# Designing a nanobody against a Vagococcus YozE SAM-like domain

The target was a YozE SAM-like domain-containing protein from Vagococcus.

Target sequence: MRSFYDYILSQRQARIDTARSRLCEAIAQDSQFPKHDSSYHRISSYLEDYGDYVETMDVFDLLWEDYLIATKQTDSKY

Starting nanobody, numbered sequentially along its chain: DVQLQESGGGLVQAGGSLRLSCAASGSVSNFHYMGWWRQAPGKEREFVARIYSSGSTSLADSVKGRFTISIDSAENTLALQMNRLKPEDTAVYYCFAVLERLYWGQGTQVTVSS

In silico complex, binder last:
């Protein structure tokens, strides 16, 4: 399963200046980011504790939802 | 496994109110957060609101002051109270939940006429 960090690397948009693209770039450049972790709780806690670059956690949650959809980590009876 | 089913959609005049409900089978308390997305024809899905297990909430700027999200843990349901509705709120509204995976409901149509 593709990790969240690897997904973030694929979503970098250097020519786009949005809250989403700024967060993607910051995570990609964070050498201490837990690159192989797949836990929402651990990653969200890391960003809250050490992610000085995070403007709002809302942007992270939007990226996380996009990640789950893009990697087919979804269950729906429909 | 988790199943979500929305209800409460319908046709309403601008300025009116609707209350959407989302019934969850399974343990709702295990989710990191639940929420609502909406999607109008020809548009990408749009975040509406989240409620975290802590009780904290987040709402899209376009609905702040008009919509309220809540959980009734006794009934195992998520609700979205929508007031002062506008035609641009017209969409299919989806309940969602995040744990290890993302769960979606089938959606309920909300149509706001001018």
């Amino acid at each position: 399963m593709r990790s969240f960090y690897d997904y973030i690397l694929s979503q970098r948009q250097a020519r786009i200046d949005t809250a989403r693209s700024r967060l993607c770039e910051a995570i990609a450049q964070d050498s201490q980011f837990p690159k192989h972790d797949s836990s929402y709780h651990r990653i969200s806690s890391y960003l809250e504790d050490y992610g000085d670059y995070v403007e709002t956690m809302d942007v992270f949650d939007l990226l996380w939802e996009d990640y789950l959809i893009a990697t087919k980590q979804t269950d729906s009876k429909y | 496994d988790v199943q979500l089913q929305e209800s409460g959609g319908g046709l309403v005049q601008a300025g009116g109110s609707l209350r959407l409900s989302c019934a969850a089978s399974g343990s709702v308390s295990n989710f990191h957060y639940m929420g609502w997305w909406r999607q109008a024809p020809g548009k990408e899905r749009e975040f509406v609101a989240r409620i975290y297990s802590s009780g904290s909430t987040s709402l899209a700027d376009s609905v702040k002051g008009r919509f309220t999200i809540s959980i009734d843990s006794a009934e195992n349901t998520l609700a979205l109270q929508m007031n002062r509705l506008k035609p641009e709120d017209t969409a299919v509204y989806y309940c969602f939940a995040v744990l290890e995976r993302l769960y979606w409901g089938q959606g309920t149509q909300v149509t706001v006429s001018s």

All structures and binding outcomes here were computed by a predictive model rather than measured.

## 1. Y33R+L102I

Binder Y33, in CDR1, lay against target Y40, D61 and E65, hydrogen-bonding to E65 and the D61 backbone. Binder L102, in CDR3, touched target L68, I69 and T74 and made backbone hydrogen bonds with Q73 and D75.

Computed binding went down sharply. The mutant could not be placed reliably, so neither the loss of the ring nor the altered branching could be singled out.

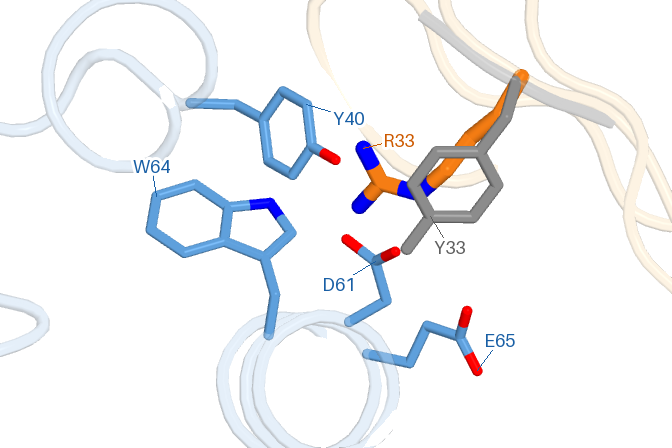
Y33R overlaid on the earlier pose, with the old side chain gray, the new one orange, and target Y40, D61, W64 and E65 blue. Throughout, dashed lines are the polar contacts of just the one model drawn; a bond that most other predictions lack is treated as absent in the text.

## 2. F96K+R101S

In the binder's CDR3, F96 rested on target E65. Binder R101 formed a salt bridge with target D75, touched Q73 and hydrogen-bonded to the K72 and T74 backbone.

The mutant was far less likely to bind, by the model. Its pose was uncertain, though serine was probably too short to replace arginine's contacts.

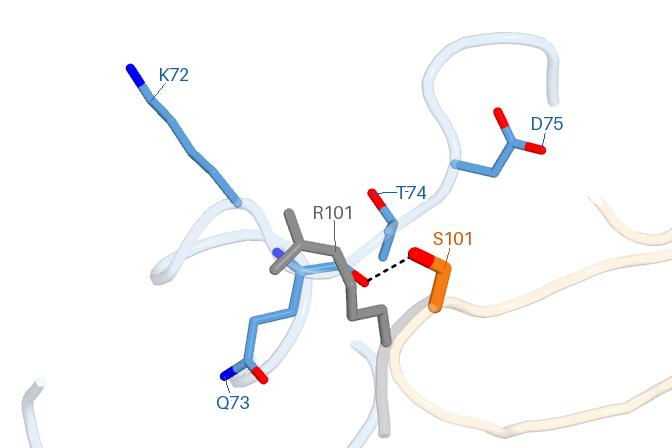
R101S beside target K72, Q73, T74 and D75.

## 3. Y33T+R50K

Binder Y33 shared target D61 and E65 with R50 of CDR2, which touched target D61 and L62 and paired with the charge of E65.

Predicted affinity decreased greatly, and no dependable pose emerged. Threonine probably could not span the surface that tyrosine covered, although the pairing obscured each substitution's effect.

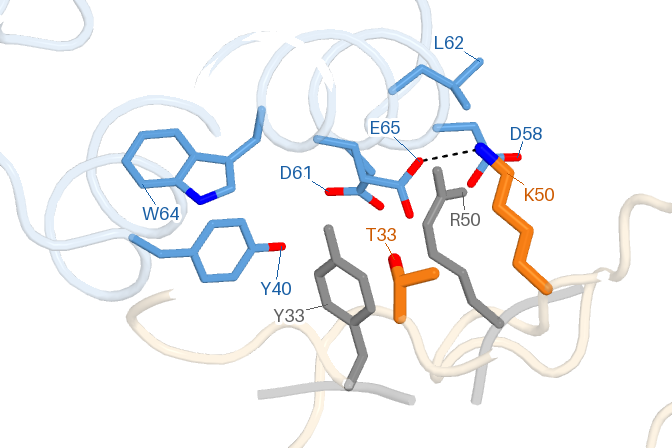
Y33T+R50K near target Y40, D61, L62 and E65.

## 4. Y103I

The ring of binder Y103, in CDR3, leaned on target D75.

Predicted binding was improved, making this the best design so far. Isoleucine only grazed target D75 and S76, but binder W104 gained contact with target T74, and binder D1 no longer sat near the like-charged target D75. Removing the ring may have let the target's tail settle more comfortably.

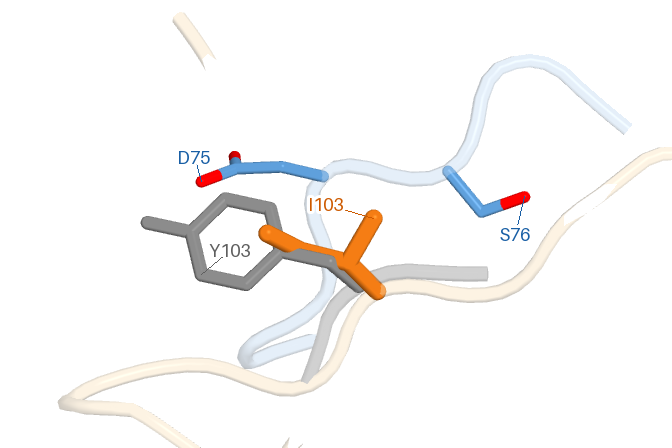
Y103I beside target D75 and S76.

## 5. R50N+Y52W

In the best design so far, binder R50 made salt bridges with target D58 and E65, while its CDR2 neighbor Y52 touched and hydrogen-bonded to target D61.

The pair was predicted to be severely damaging. No trustworthy pose was found, but losing a positive charge and a hydroxyl beside these acids was a plausible cause.

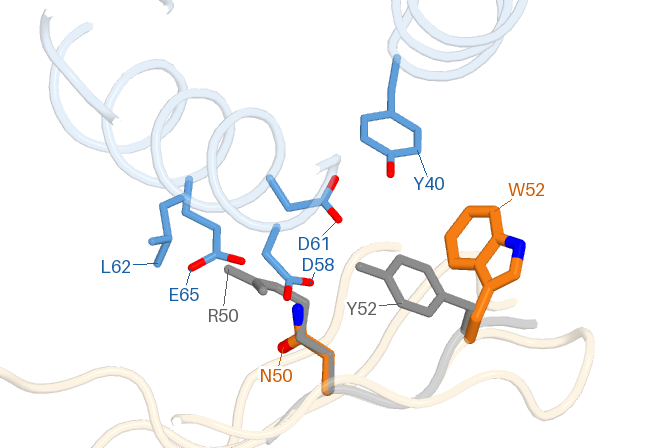
R50N+Y52W overlaid on the earlier pose, near target D58, D61 and E65.

## 6. Y52W+S58R

Both CDR2 residues supplied hydrogen bonds, binder Y52 to target D61 and binder S58 to target D58.

Computed binding went down steeply. Tryptophan bonded to target Y40 instead of D61, and arginine formed a salt bridge with target D58. Either the lost D61 bond or the added bulk may have outweighed that attraction.

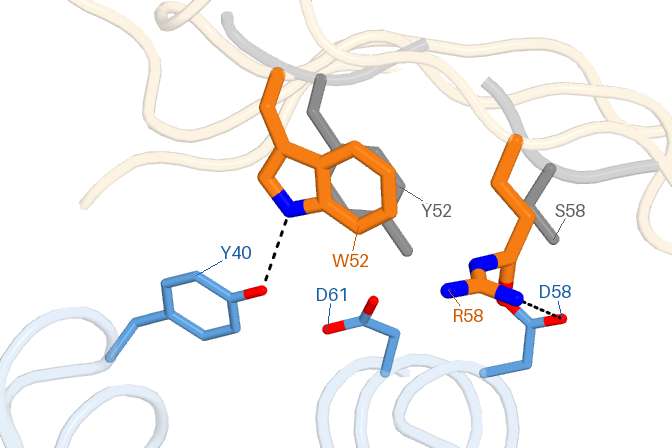
Y52W+S58R with target Y40, D58 and D61.

## 7. R101L+I103T

Binder R101 held the target's tail through backbone hydrogen bonds and its D75 salt bridge, whereas binder I103 merely brushed target D75 and S76.

Predicted affinity increased, and both substitutions were carried forward. Leucine lay along target Q73, T74 and D75, and threonine hydrogen-bonded to the D75 backbone. Binder H32 also reached target H41, although binder R50 lost its bridge to target D58 and binder D1 again approached target D75. Close fit and a short polar group apparently suited the tail, but neither substitution could take sole credit.

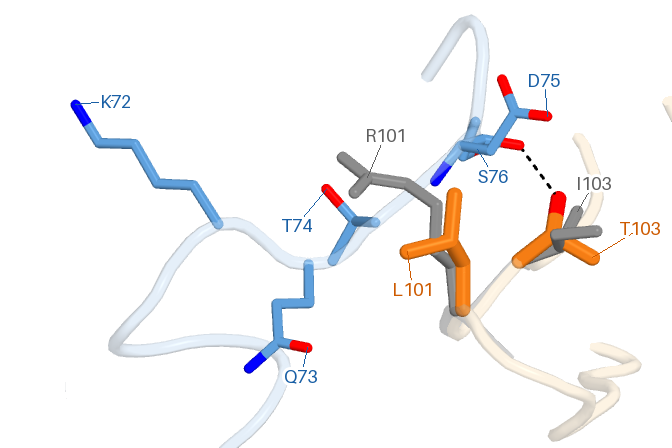
R101L+I103T along target K72 through S76.

## 8. Y33F+R50Q

Binder Y33 hydrogen-bonded to target E65 and the D61 backbone, and binder R50 made a salt bridge with that same glutamate.

Predicted binding was greatly reduced. Phenylalanine preserved the ring contacts without either hydrogen bond, while glutamine bonded to target D61 but offered no charge. The acidic helix seemed to need the hydroxyl, the positive charge or both.

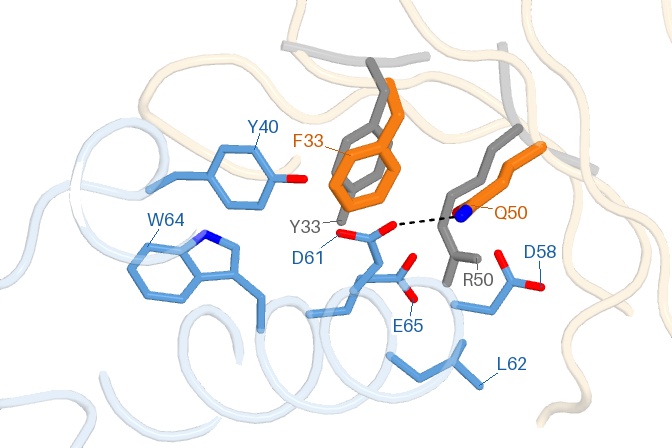
Y33F+R50Q near target Y40, D61, L62 and E65.

## 9. H32F+L101I

Binder H32, in CDR1, touched target Y40 and H41, and binder L101 covered target Q73, T74 and D75.

By the model, this mutant was less likely to bind. Both new side chains kept the same partners, and binder R50 even regained its bridge to target D58, so the contacts did not explain the decline.

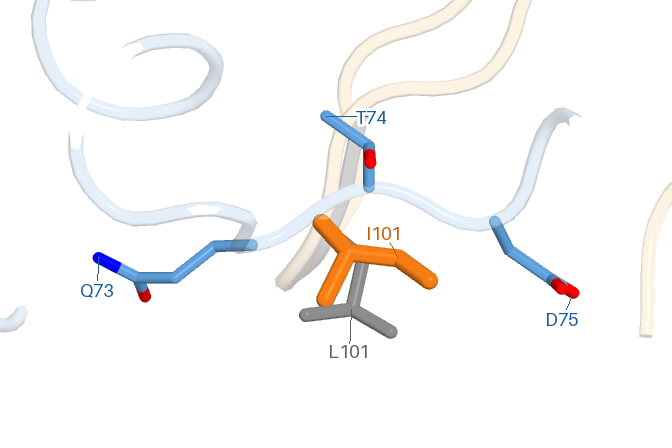
L101I against target Q73, T74 and D75.

## 10. Y33M+S58E

Binder Y33 spanned target Y40, D61 and E65, while binder S58 hydrogen-bonded to target D58.

A large decrease in predicted affinity followed. Methionine lost target Y40 and both hydrogen bonds, and glutamate found no lasting partner, perhaps repelled by target D58. Other contacts shifted too, with binder framework R45 and F47 losing target D66 and L62, respectively.

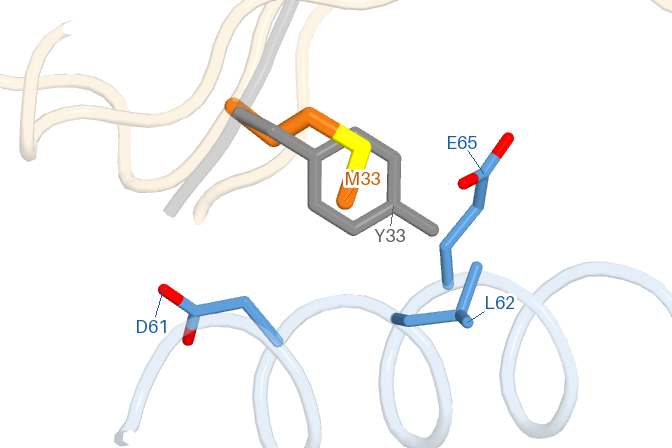
Y33M with the old binder overlaid on the new pose, beside target D61, L62 and E65.

## 11. R50K+S54D

Binder R50 touched target D61 and L62 and bridged to E65. Binder S54, also in CDR2, had no consistent contact.

Computed binding went up, and this became the best design so far. Lysine formed salt bridges with target D58 and D61, while the new aspartate stayed unengaged. Lysine may have fitted that acidic pair better, though S54D could have contributed indirectly. Its acceptance here suggested that Y33T had been the main problem in mutant 3.

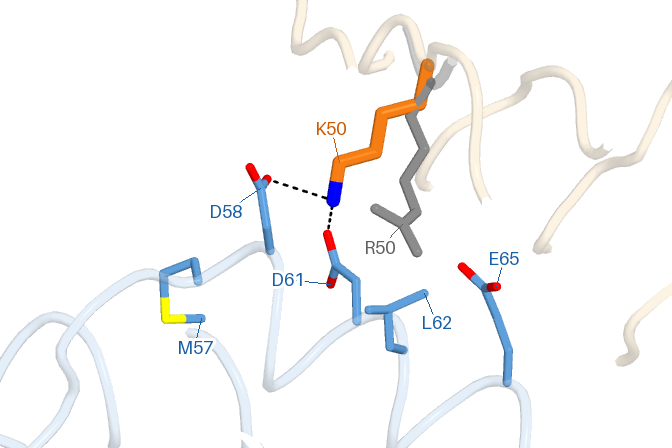
R50K among target M57, D58, D61, L62 and E65.

## 12. S58D

The hydroxyl of binder S58 still hydrogen-bonded to target D58.

This single substitution was predicted to be damaging. It put a carboxylate close to that of target D58, probably exchanging a useful bond for repulsion.

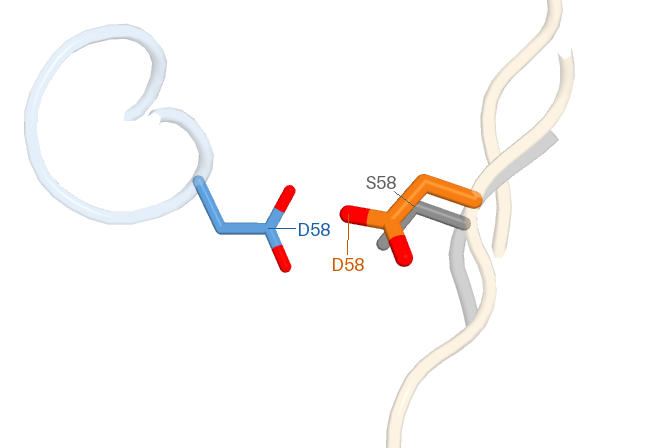
Binder substitution S58D beside target D58.

## 13. V98L+T103R

Binder V98, in CDR3, lightly touched target W64, E65 and L68, and binder T103 hydrogen-bonded to target D75.

Predicted affinity decreased sharply. Leucine reached target Y40 and W64, and arginine made a salt bridge with target D75. However, binder Y33 lost its bond to the target D61 backbone, and binder L101 lost target T74 and D75. The larger side chains may have displaced established contacts.

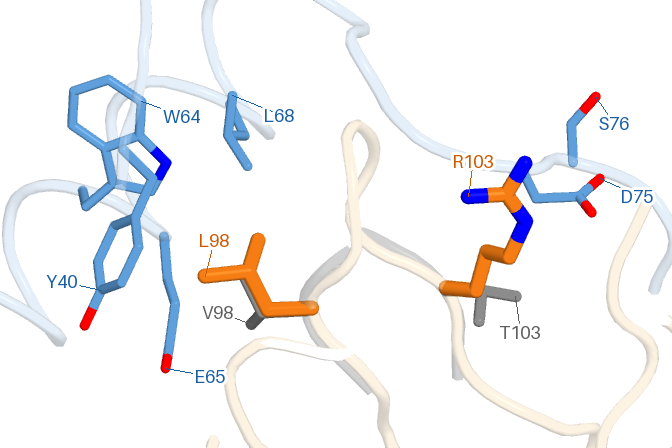
V98L+T103R with target Y40, W64, E65, L68 and D75.

## 14. S58I+L102G

Binder S58 bonded to target D58. Binder L102 nestled among target E65, L68, I69 and T74, its backbone paired with the target's tail.

The model made this mutant much less likely to bind and gave it no reliable pose. Glycine may have emptied a hydrophobic site and loosened CDR3, while isoleucine lacked serine's hydroxyl.

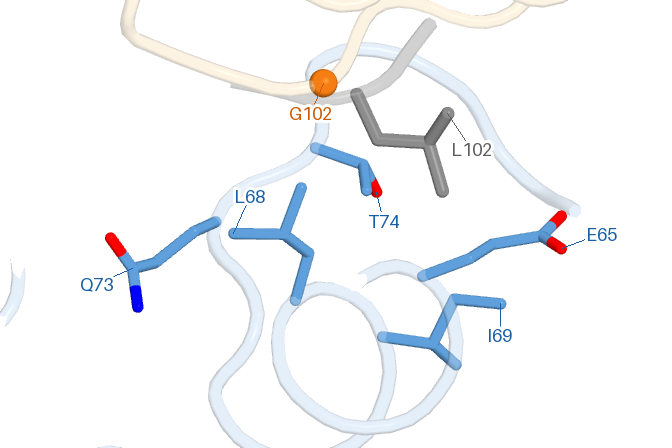
L102G near target E65, L68, I69, Q73 and T74.

## 15. S58H+L102T

The same binder residues changed again: S58, the partner of target D58, and L102, which sat against target L68 and I69.

Predicted binding was strongly reduced, with the pose left unresolved. Threonine may have been too small and polar for leucine's site, but histidine could also have contributed.

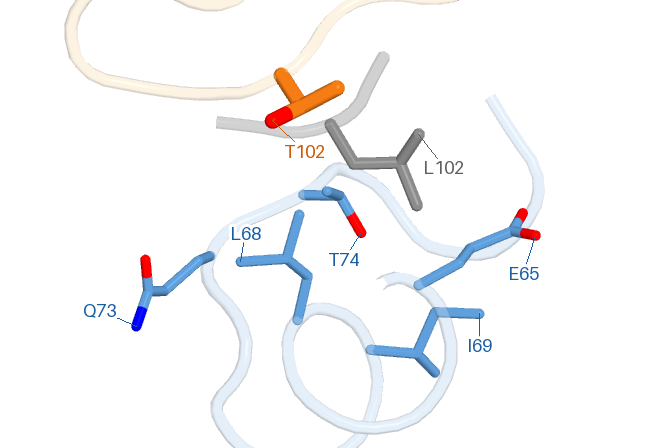
L102T near target E65, L68, I69, Q73 and T74.

## 16. F96K

Binder F96 lay against target E65, which also accepted hydrogen bonds from binder Y33 and framework W37.

On its own, F96K was predicted to be highly damaging. Lysine formed a salt bridge with target E65, but binder W37 lost its bond to that glutamate, and binder Y33 lost its bond to the target D61 backbone. The ring probably supported this network, which could also help explain mutant 2.

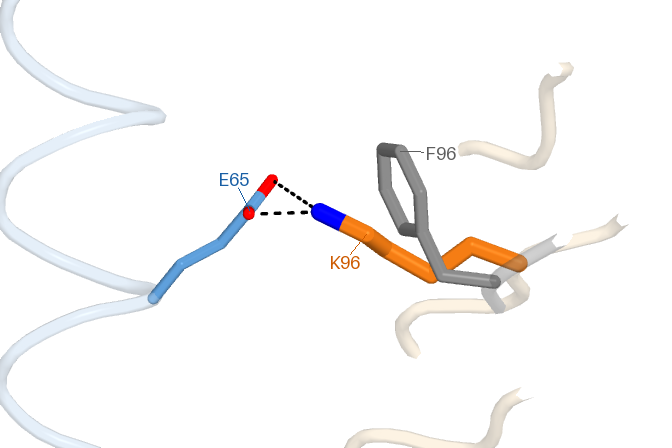
F96K beside target E65.

## What this target wants from a binder

The best design overall was mutant 11, carrying R50K+S54D+R101L+Y103T relative to the start. Its predicted binding was greatly improved, and its interface was modelled with confidence.

Final sequence: DVQLQESGGGLVQAGGSLRLSCAASGSVSNFHYMGWWRQAPGKEREFVAKIYSDGSTSLADSVKGRFTISIDSAENTLALQMNRLKPEDTAVYYCFAVLELLTWGQGTQVTVSS

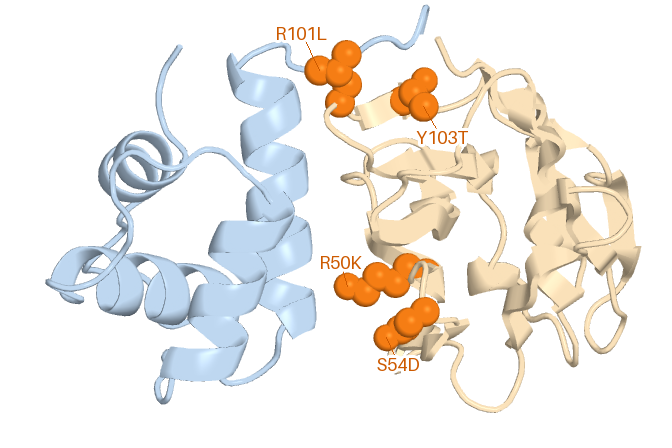
The final complex, with the target pale blue, the binder pale orange and the side chains that differ from the start as orange spheres.

Against the target's acidic helix, the predictions favored hydrogen-bond donors and a well-placed positive charge. Binder Y33, W37, Y52 and S58 supplied bonds across target D58, D61 and E65, with F96 providing an aromatic surface. Binder K50 paired with target D58 and D61, and binder R45 with target D66.

Toward the target's tail, they favored leucines at binder positions 101 and 102 and a side chain smaller than tyrosine, such as threonine, at 103. Every mutant replacing binder Y33, Y52 or L102 fared far worse, although each carried a second substitution.

The predictions disfavored an acid at binder position 58, as well as new charge pairs that came with the loss of existing contacts. Mutants with a positive residue at binder position 58, 96 or 103 gained a salt bridge, yet their computed binding went down sharply.